Substitutions in a minibinder against an orphan protein from Photobacterium

Target, the Photobacterium orphan protein (possibly a single domain of it): MINQFHINIELQHIYLEVHAERFHYLRNFFESYYCYQHNLVTKKGKMDWEGIFQHAQRSKSARDISNRKQLVREMTLPLPVLTGMLKVLVRDDEASIDNIQCLLDTHLSYVVITREEHLMLKKAGLLERMPATYYQEKSTNFHLASSRFTAVDITF

Starting binder, 92 residues: MSVDRYDELMAKGGDPRDLLAQAVEQQGARIKKTIELIDDFGAFLAKYGDQLDPDVKKEQIEKYKYAVEVAILAIEKNIKTVERQKKKAEAA

A model of the two together, with the target as the first chain:
């Protein structure tokens, strides 16, 4: 199996994007990294992004929906938040391959929600941000990725 | 070495020439790593390319071309960072 090669290639692409401060294709590299890491690979050896619909945890509202047009493969932490964490690694001279991989393995994941739930996140200003309580050390939501979804009553 | 890290070490009484030498060494290591990554891409395609499904091989060739383009940009950014750090060291 050549999955480990693809995992390493995606890490290398992410490393290059981060150090070039380019950030144009991080979403695509994150999706590919996640798919190869979790063996979501087609018979021909390509990333199987469709496989997320069976692999990822679904919200309660999404569980019985078969029409994928009504579903969204949503990052648990928004892309700008993960990108910001990578920028901090660069700022602090800590953006090694190993540290990038550790960050991705800790924070990169996906869930399946409904299109309506995605719109609820948009209306609440949470498509690209965590709620303020995520950053507050005294909050029960401190560094809890689920706080983004509970803020708009999305349950799993 | 980031600009913020350089400023922090200077505030603690660091020697500007030593800090510049560290920054240059760190940026050189980033350039070397970037070149190694491009070599790894090319070596994989040379060794395993014929074992890939034709569509996968085509995709990996396009990724290799993109990786070279981004590597050039990363090297340029590293050089600019060293230039900024040299200016900071000379101003001190």
């Amino acid at each position: 199996m050549i999955n480990q090669f693809h995992i390493n290639i995606e890490l290398q692409h992410i490393y290059l994007e981060v150090h070039a401060e380019r950030f144009h294709y991080l979403r695509n590299f994150f999706e590919s990294y996640y798919c190869y890491q979790h063996n979501l690979v087609t018979k021909k050896g390509k990333m199987d992004w469709e496989g997320i619909f069976q692999h990822a945890q679904r919200s309660k509202s999404a569980r019985d929906i078969s029409n994928r047009k009504q579903l969204v493969r949503e990052m648990t932490l928004p892309l700008p938040v993960l990108t910001g964490m990578l920028k901090v690694l660069v700022r602090d001279d800590e953006a090694s391959i190993d540290n990038i991989q550790c960050l991705l393995d800790t924070h990169l994941s996906y869930v399946v929600i409904t299109r309506e739930e995605h719109l609820m996140l948009k209306k609440a200003g949470l498509l690209e941000r965590m709620p303020a309580t995520y950053y507050q050390e005294k909050s029960t939501n401190f560094h809890l990725a689920s706080s983004r979804f509970t803020a708009v009553d999305i349950t799993f | 070495m980031s600009v913020d890290r350089y400023d922090e070490l200077m505030a603690k009484g660091g020697d500007p020439r030593d800090l510049l030498a560290q920054a240059v060494e760190q940026q050189g290591a980033r350039i070397k790593k970037t070149i190694e990554l491009i070599d790894d891409f090319g070596a994989f395609l040379a060794k395993y390319g014929d074992q890939l499904d034709p569509d996968v091989k085509k995709e990996q060739i396009e990724k290799y071309k993109y990786a070279v383009e981004v590597a050039i940009l990363a090297i340029e950014k590293n050089i600019k960072t060293v230039e900024r750090q040299k200016k900071k060291a000379e101003a001190a």

The site is a largely helical surface of the target, with hydrophobic F5, I9, Y15 and L16 lying among polar and charged residues such as H6, E10, Q12 and E17. Target loops add R22, K44, K46 and D93. The binder meets this surface with helices 2 and 3, the loop between them and its N terminus.

All structures and binding outcomes described here are computational estimates, and none has been measured. Each candidate is built on and compared with the baseline, the best design up to that point. Substitutions are always in the binder, and target residues are identified as such.

1. In the presence of D55L, predicted binding to the target is diminished. D55, in helix 3, only grazes target K46, and with leucine the complex cannot be modelled with confidence. An acidic side chain may suit the neighbouring lysine better than a hydrophobic one, but there are no reliable new contacts to examine. The starting design remains the baseline.

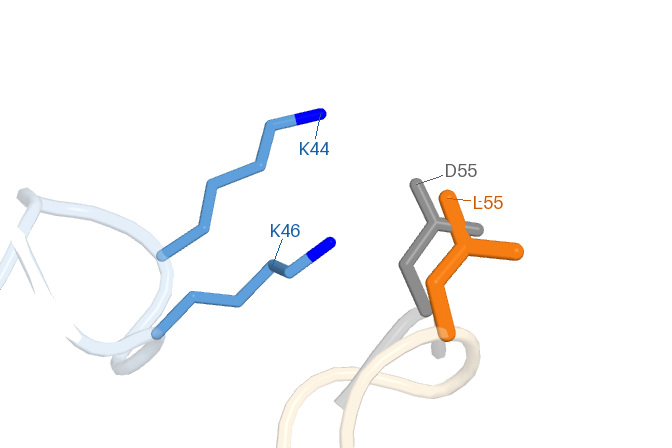
Binder substitution D55L beside target K44 and K46, with the old side chain in gray, the new one in orange and target residues in blue. Each close-up shows one of several predicted models, with close polar atoms joined by dashes; the text counts only contacts that most of the models share.

2. After F44Q, the predicted affinity is much higher. F44, in helix 2, lies against target F5. Glutamine keeps that contact and adds a hydrogen bond to target N8, which a phenyl ring cannot supply. Binder D40 also gains a hydrogen bond to target Q12, and binder Y48 settles against target I2 and F5, although binder T34 loses its packing with target L16. The position seems to benefit from combining packing with polar bonding. F44Q enters the baseline.

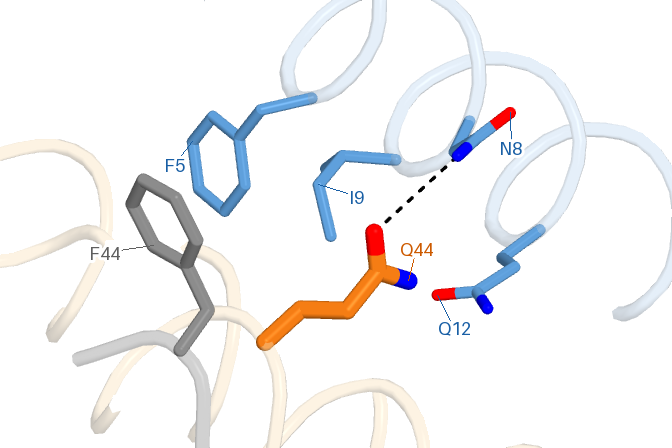
F44Q with target F5, N8, I9 and Q12.

3. For L37S, I38F, Q44D and V56H together, predicted binding moves sharply downward. In helix 2, S37 hydrogen-bonds to target Q12 but gives up leucine's contact with target L16, F38 finds no stable partner, and D44 still engages target F5 and N8. In helix 3, H56 retains the contact with target K46 and adds a hydrogen bond to target H6. The binder shifts, breaking the salt bridge from its R30 to target D93. Lost hydrophobic bulk at 37 and crowding at 56 are plausible causes, though neither is isolated. The baseline stands.

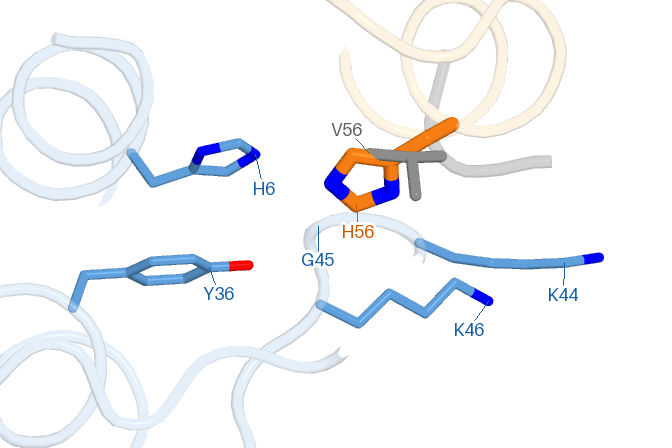
V56H with target H6, Y36, K44 and K46.

4. The combination of D4E, R5Q, Q60K and A67T is a predicted loss for binding. Positions 4 and 5, in helix 1, have at most marginal contact before or after. In helix 3, K60 keeps glutamine's packing against target F5 and H6 while adding a hydrogen bond to H6 and a salt bridge to target E10, and T67 presses closer to target L16. However, packing is lost between binder F41 and target H13, and between binder Y66 and target E17. The added bonds evidently do not ensure a better fit, and the set is not retained.

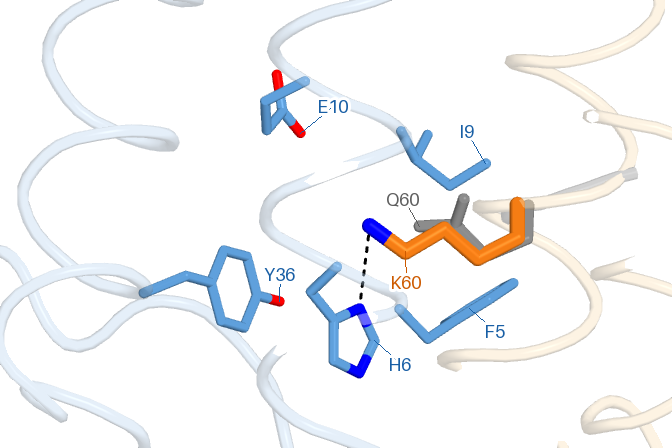
Q60K with target F5, H6, I9 and E10.

5. With A67L alone, binding appears diminished in the model. Alanine sits just within reach of target H13 and L16, whereas leucine rests against both. Binder F41 and Y66 lose the same packing as in candidate 4, suggesting that the larger side chain makes its contacts at its neighbours' expense. The baseline keeps A67.

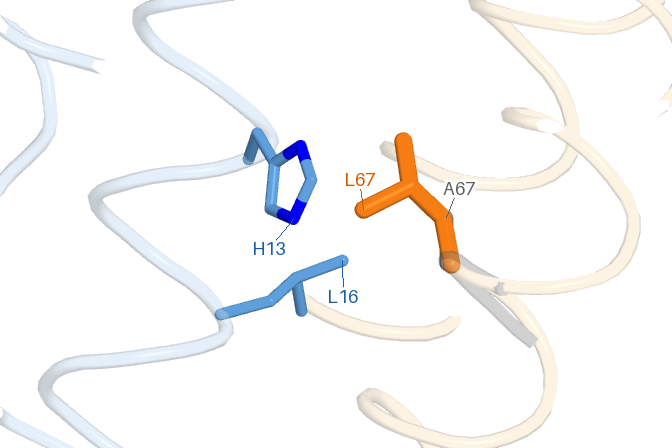
A67L with target H13 and L16.

6. After D40Y and A67V, the computed affinity is about the same. In helix 2, Y40 trades aspartate's hydrogen bond to target Q12 for one to target N8 and lies across target N8, I9 and Q12. V67 contacts target H13, and binder F41 and Y66 again lose packing. Tyrosine may offset a cost at 67, or valine may simply be tolerated. Neither is carried forward.

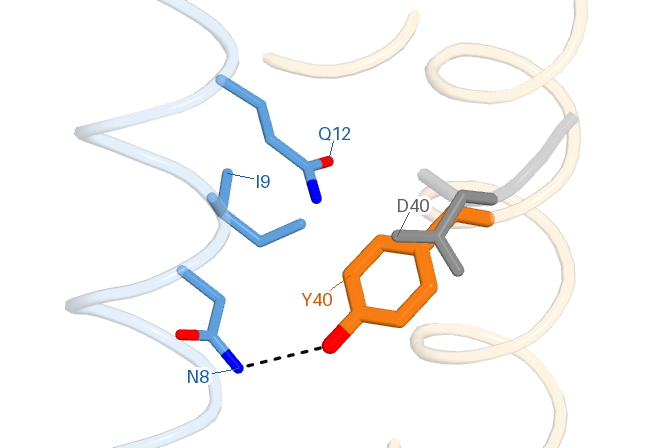
D40Y with target N8, I9 and Q12.

7. For K63Y, predicted binding shows no clear movement. K63, in helix 3, forms a salt bridge with target E10 and leans on target H13. Tyrosine gives up the charge pair but contacts target H13 and F29, so aromatic packing may roughly compensate. The baseline keeps K63.

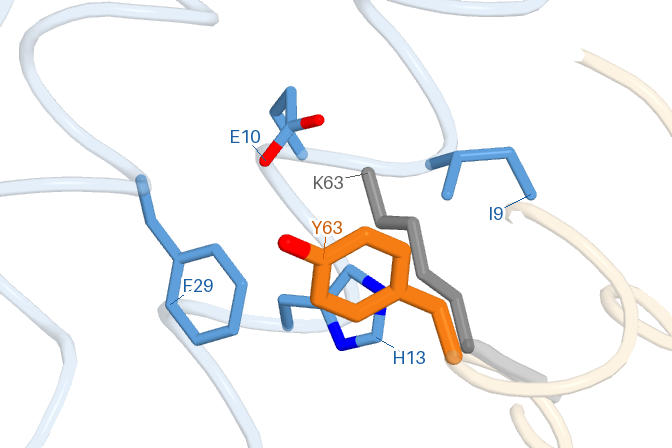
K63Y with target I9, E10, H13 and F29.

8. V56Y is a large predicted loss for binding. Like valine, tyrosine contacts target K46, and it also hydrogen-bonds to target H6 and Y36. Yet binder L52 and Q60 both lose their packing against target F5, as does binder K77 against target A20. A ring here probably disturbs the seating of the binder, a reading also consistent with H56 in candidate 3. V56 stays.

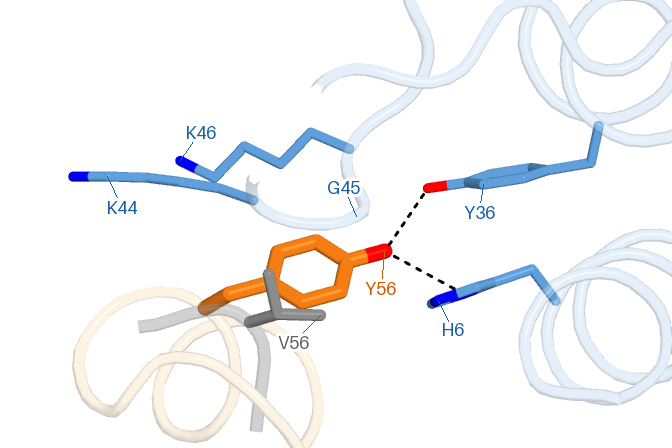
V56Y with target H6, Y36, K44 and K46.

9. In the presence of D40N and A71L, modelled binding is greatly diminished. N40 loses the hydrogen bond to target Q12. In helix 3, L71 makes no lasting target contact where alanine brushed target L16. Further along that helix, A74 and K77 lose their packing at target H19 and A20. The missing bond, a disturbance from the bulkier leucine, or both could be responsible. The baseline is unchanged.

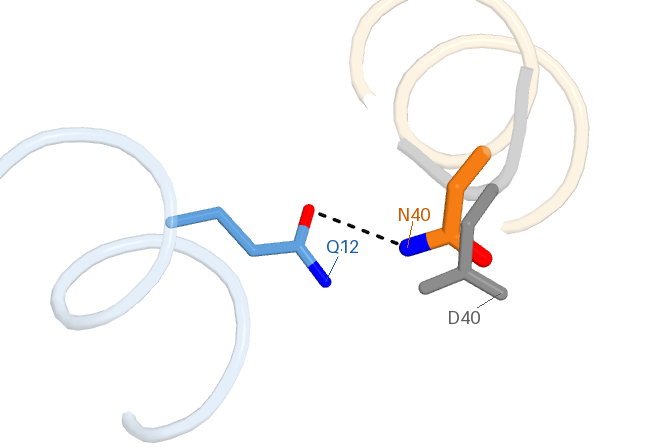
D40N with target Q12.

10. After L45D, the expected affinity is much lower. L45, in helix 2, only skims target F5. Aspartate has no consistent target contact, and binder Q60 also loses its packing with F5. These small changes do not explain so large an effect, although placing a charge in hydrophobic surroundings may be costly. L45 stays.

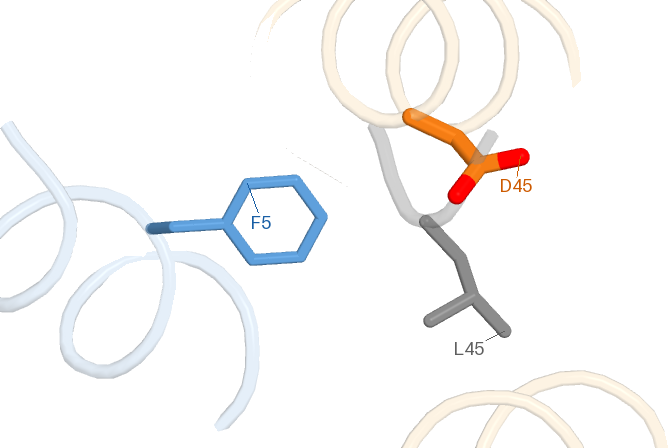
L45D with target F5.

11. For T34M, V70Q, L73W and A74T, the predicted direction of binding is downward. M34, in helix 2, reaches target Y15 and L16 more fully than threonine. In helix 3, Q70 replaces valine's packing against target L16 and E17 with a hydrogen bond to E17. W73 and T74 keep contacts with target R22 and H19, respectively, and both bond to the backbone of target A20. Binder Y66 loses its hydrogen bond to target R22, and binder K77 its packing with target A20 and E21. The new bonds may not repay these losses, but no single substitution can be blamed. None is retained.

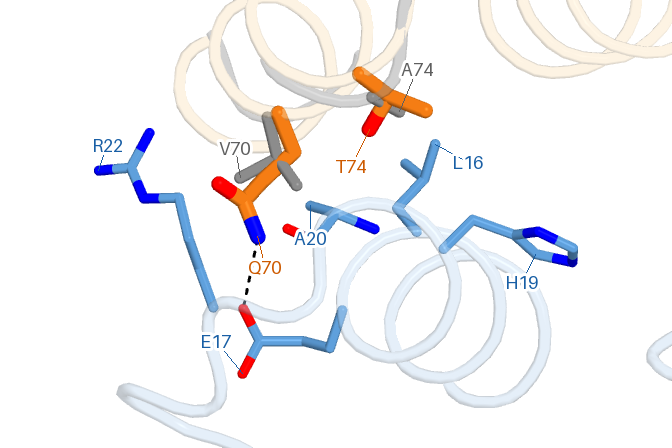
V70Q and A74T with target L16, E17, H19, A20 and R22.

12. R30N with L37I is a predicted gain for binding. Both lie in helix 2. N30 forfeits the salt bridge to target D93, which binder Q26 now contacts. I37 preserves leucine's contacts with target Q12, Y15 and L16 and also reaches target I97. Isoleucine's branching may fit this hydrophobic patch better, although its effect is not isolated. Both substitutions enter the baseline.

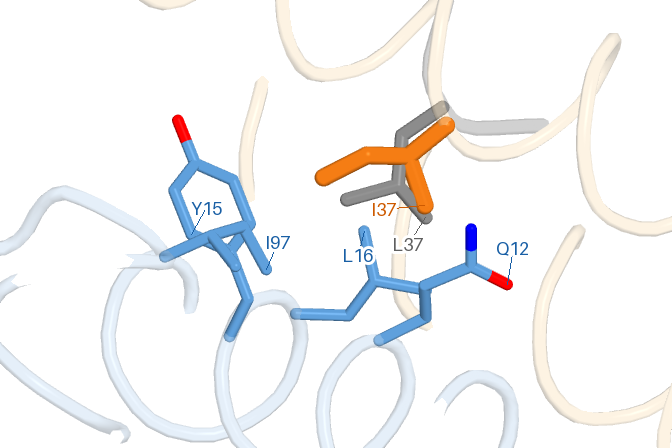
L37I with target Q12, Y15, L16 and I97.

13. With N30R and L45M, binding appears essentially unaffected in the model. R30 restores the salt bridge to target D93, and M45 makes fuller contact with target F5 than leucine does. Meanwhile, binder S2 loses contacts with target R91 and D93, so gains and losses may cancel. The baseline remains candidate 12.

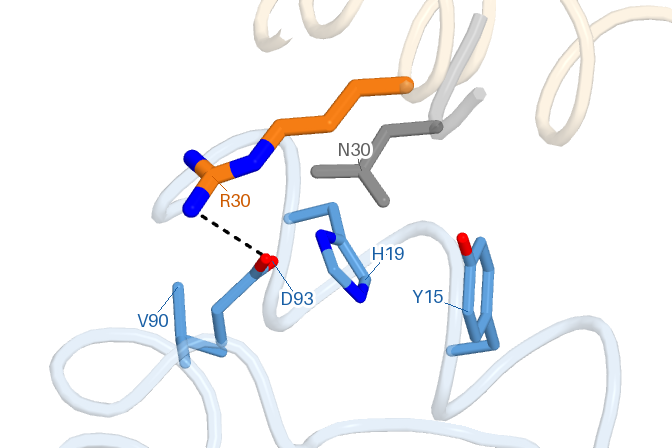
N30R with target Y15, H19, V90 and D93.

14. After N30R, I37V, Q60L and K77V, the predicted affinity is little changed. The salt bridge to target D93 returns, while the shorter V37 no longer reaches target I97, and L60 contacts target F5 but no longer H6. V77, in helix 3, keeps lysine's packing with target A20 and E21 without its salt bridge to E21. The contact with target I97 thus seems dispensable in this combination. The set is not adopted.

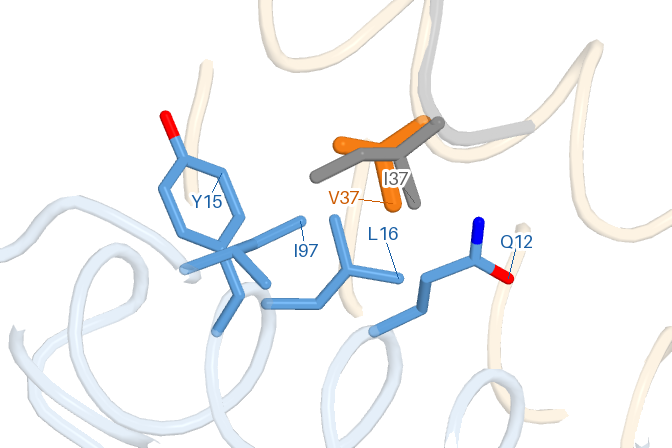
I37V with target Q12, Y15, L16 and I97.

15. K77V alone is predicted to be roughly binding-neutral. Valine again rests against target A20 and E21, and lysine's salt bridge is lost. That charge pair probably contributes little overall, as is common for salt bridges exposed to water. The baseline is unchanged.

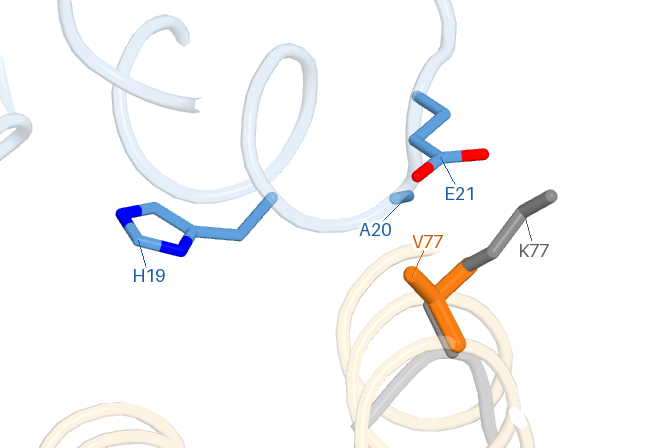
K77V with target H19, A20 and E21.

16. In the presence of D18E, N30R, K77V and Q85I, predicted binding is enhanced. R30 regains the salt bridge to target D93 as binder Q26 loses contact there, and V77 maintains packing with target A20 and E21. Positions 18, in helix 2, and 85, in helix 3, have no persistent target contact before or after. Because N30R and K77V also occur in candidates that show no improvement, the contacts do not explain the gain. All four substitutions are carried forward.

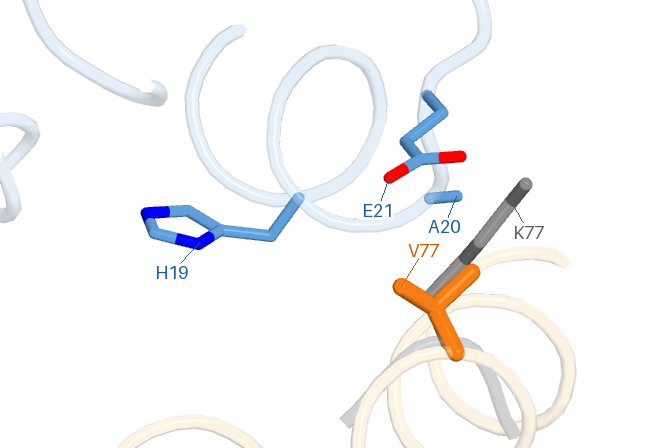
K77V beside target H19, A20 and E21.

Candidate 16 is the best design overall, with a confidently modelled interface and much stronger predicted binding than the start. It carries D18E, L37I, F44Q, K77V and Q85I, with position 30 returned to arginine.

Final binder: MSVDRYDELMAKGGDPRELLAQAVEQQGARIKKTIEIIDDFGAQLAKYGDQLDPDVKKEQIEKYKYAVEVAILAIEVNIKTVERIKKKAEAA

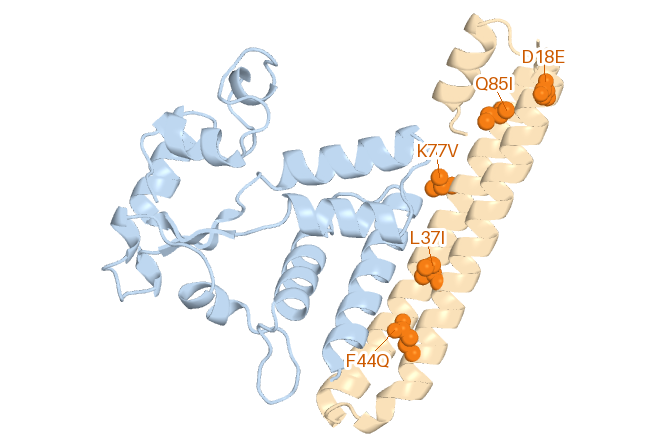
The whole final complex, with the target in pale blue, the binder in pale orange and side chains that differ from the start as orange spheres.

On binder helix 2, the predictions favor a side chain at 44 that can both pack against target F5 and hydrogen-bond to target N8. Glutamine there gives the only gain traced to a single substitution. They also favor a branched hydrophobic residue at 37 facing target Y15, L16 and I97, a hydrogen-bonding residue at 40 that reaches target Q12 or N8, and a nonpolar residue at 45. Binder F41, Y48 and loop residue L52 extend the packing over target I2, F5, I9 and H13.

On helix 3, the favored design keeps compact residues at V56, A67, V70, A71 and A74, while Y66 hydrogen-bonds to target E17 and R22. The salt bridges from binder positions 30, 63 and 77 appear individually replaceable. The predictions argue against an aromatic ring at 56, aspartate at 45 and leucine at 55 or 67, and they generally disfavor adding hydrogen bonds at the cost of existing packing.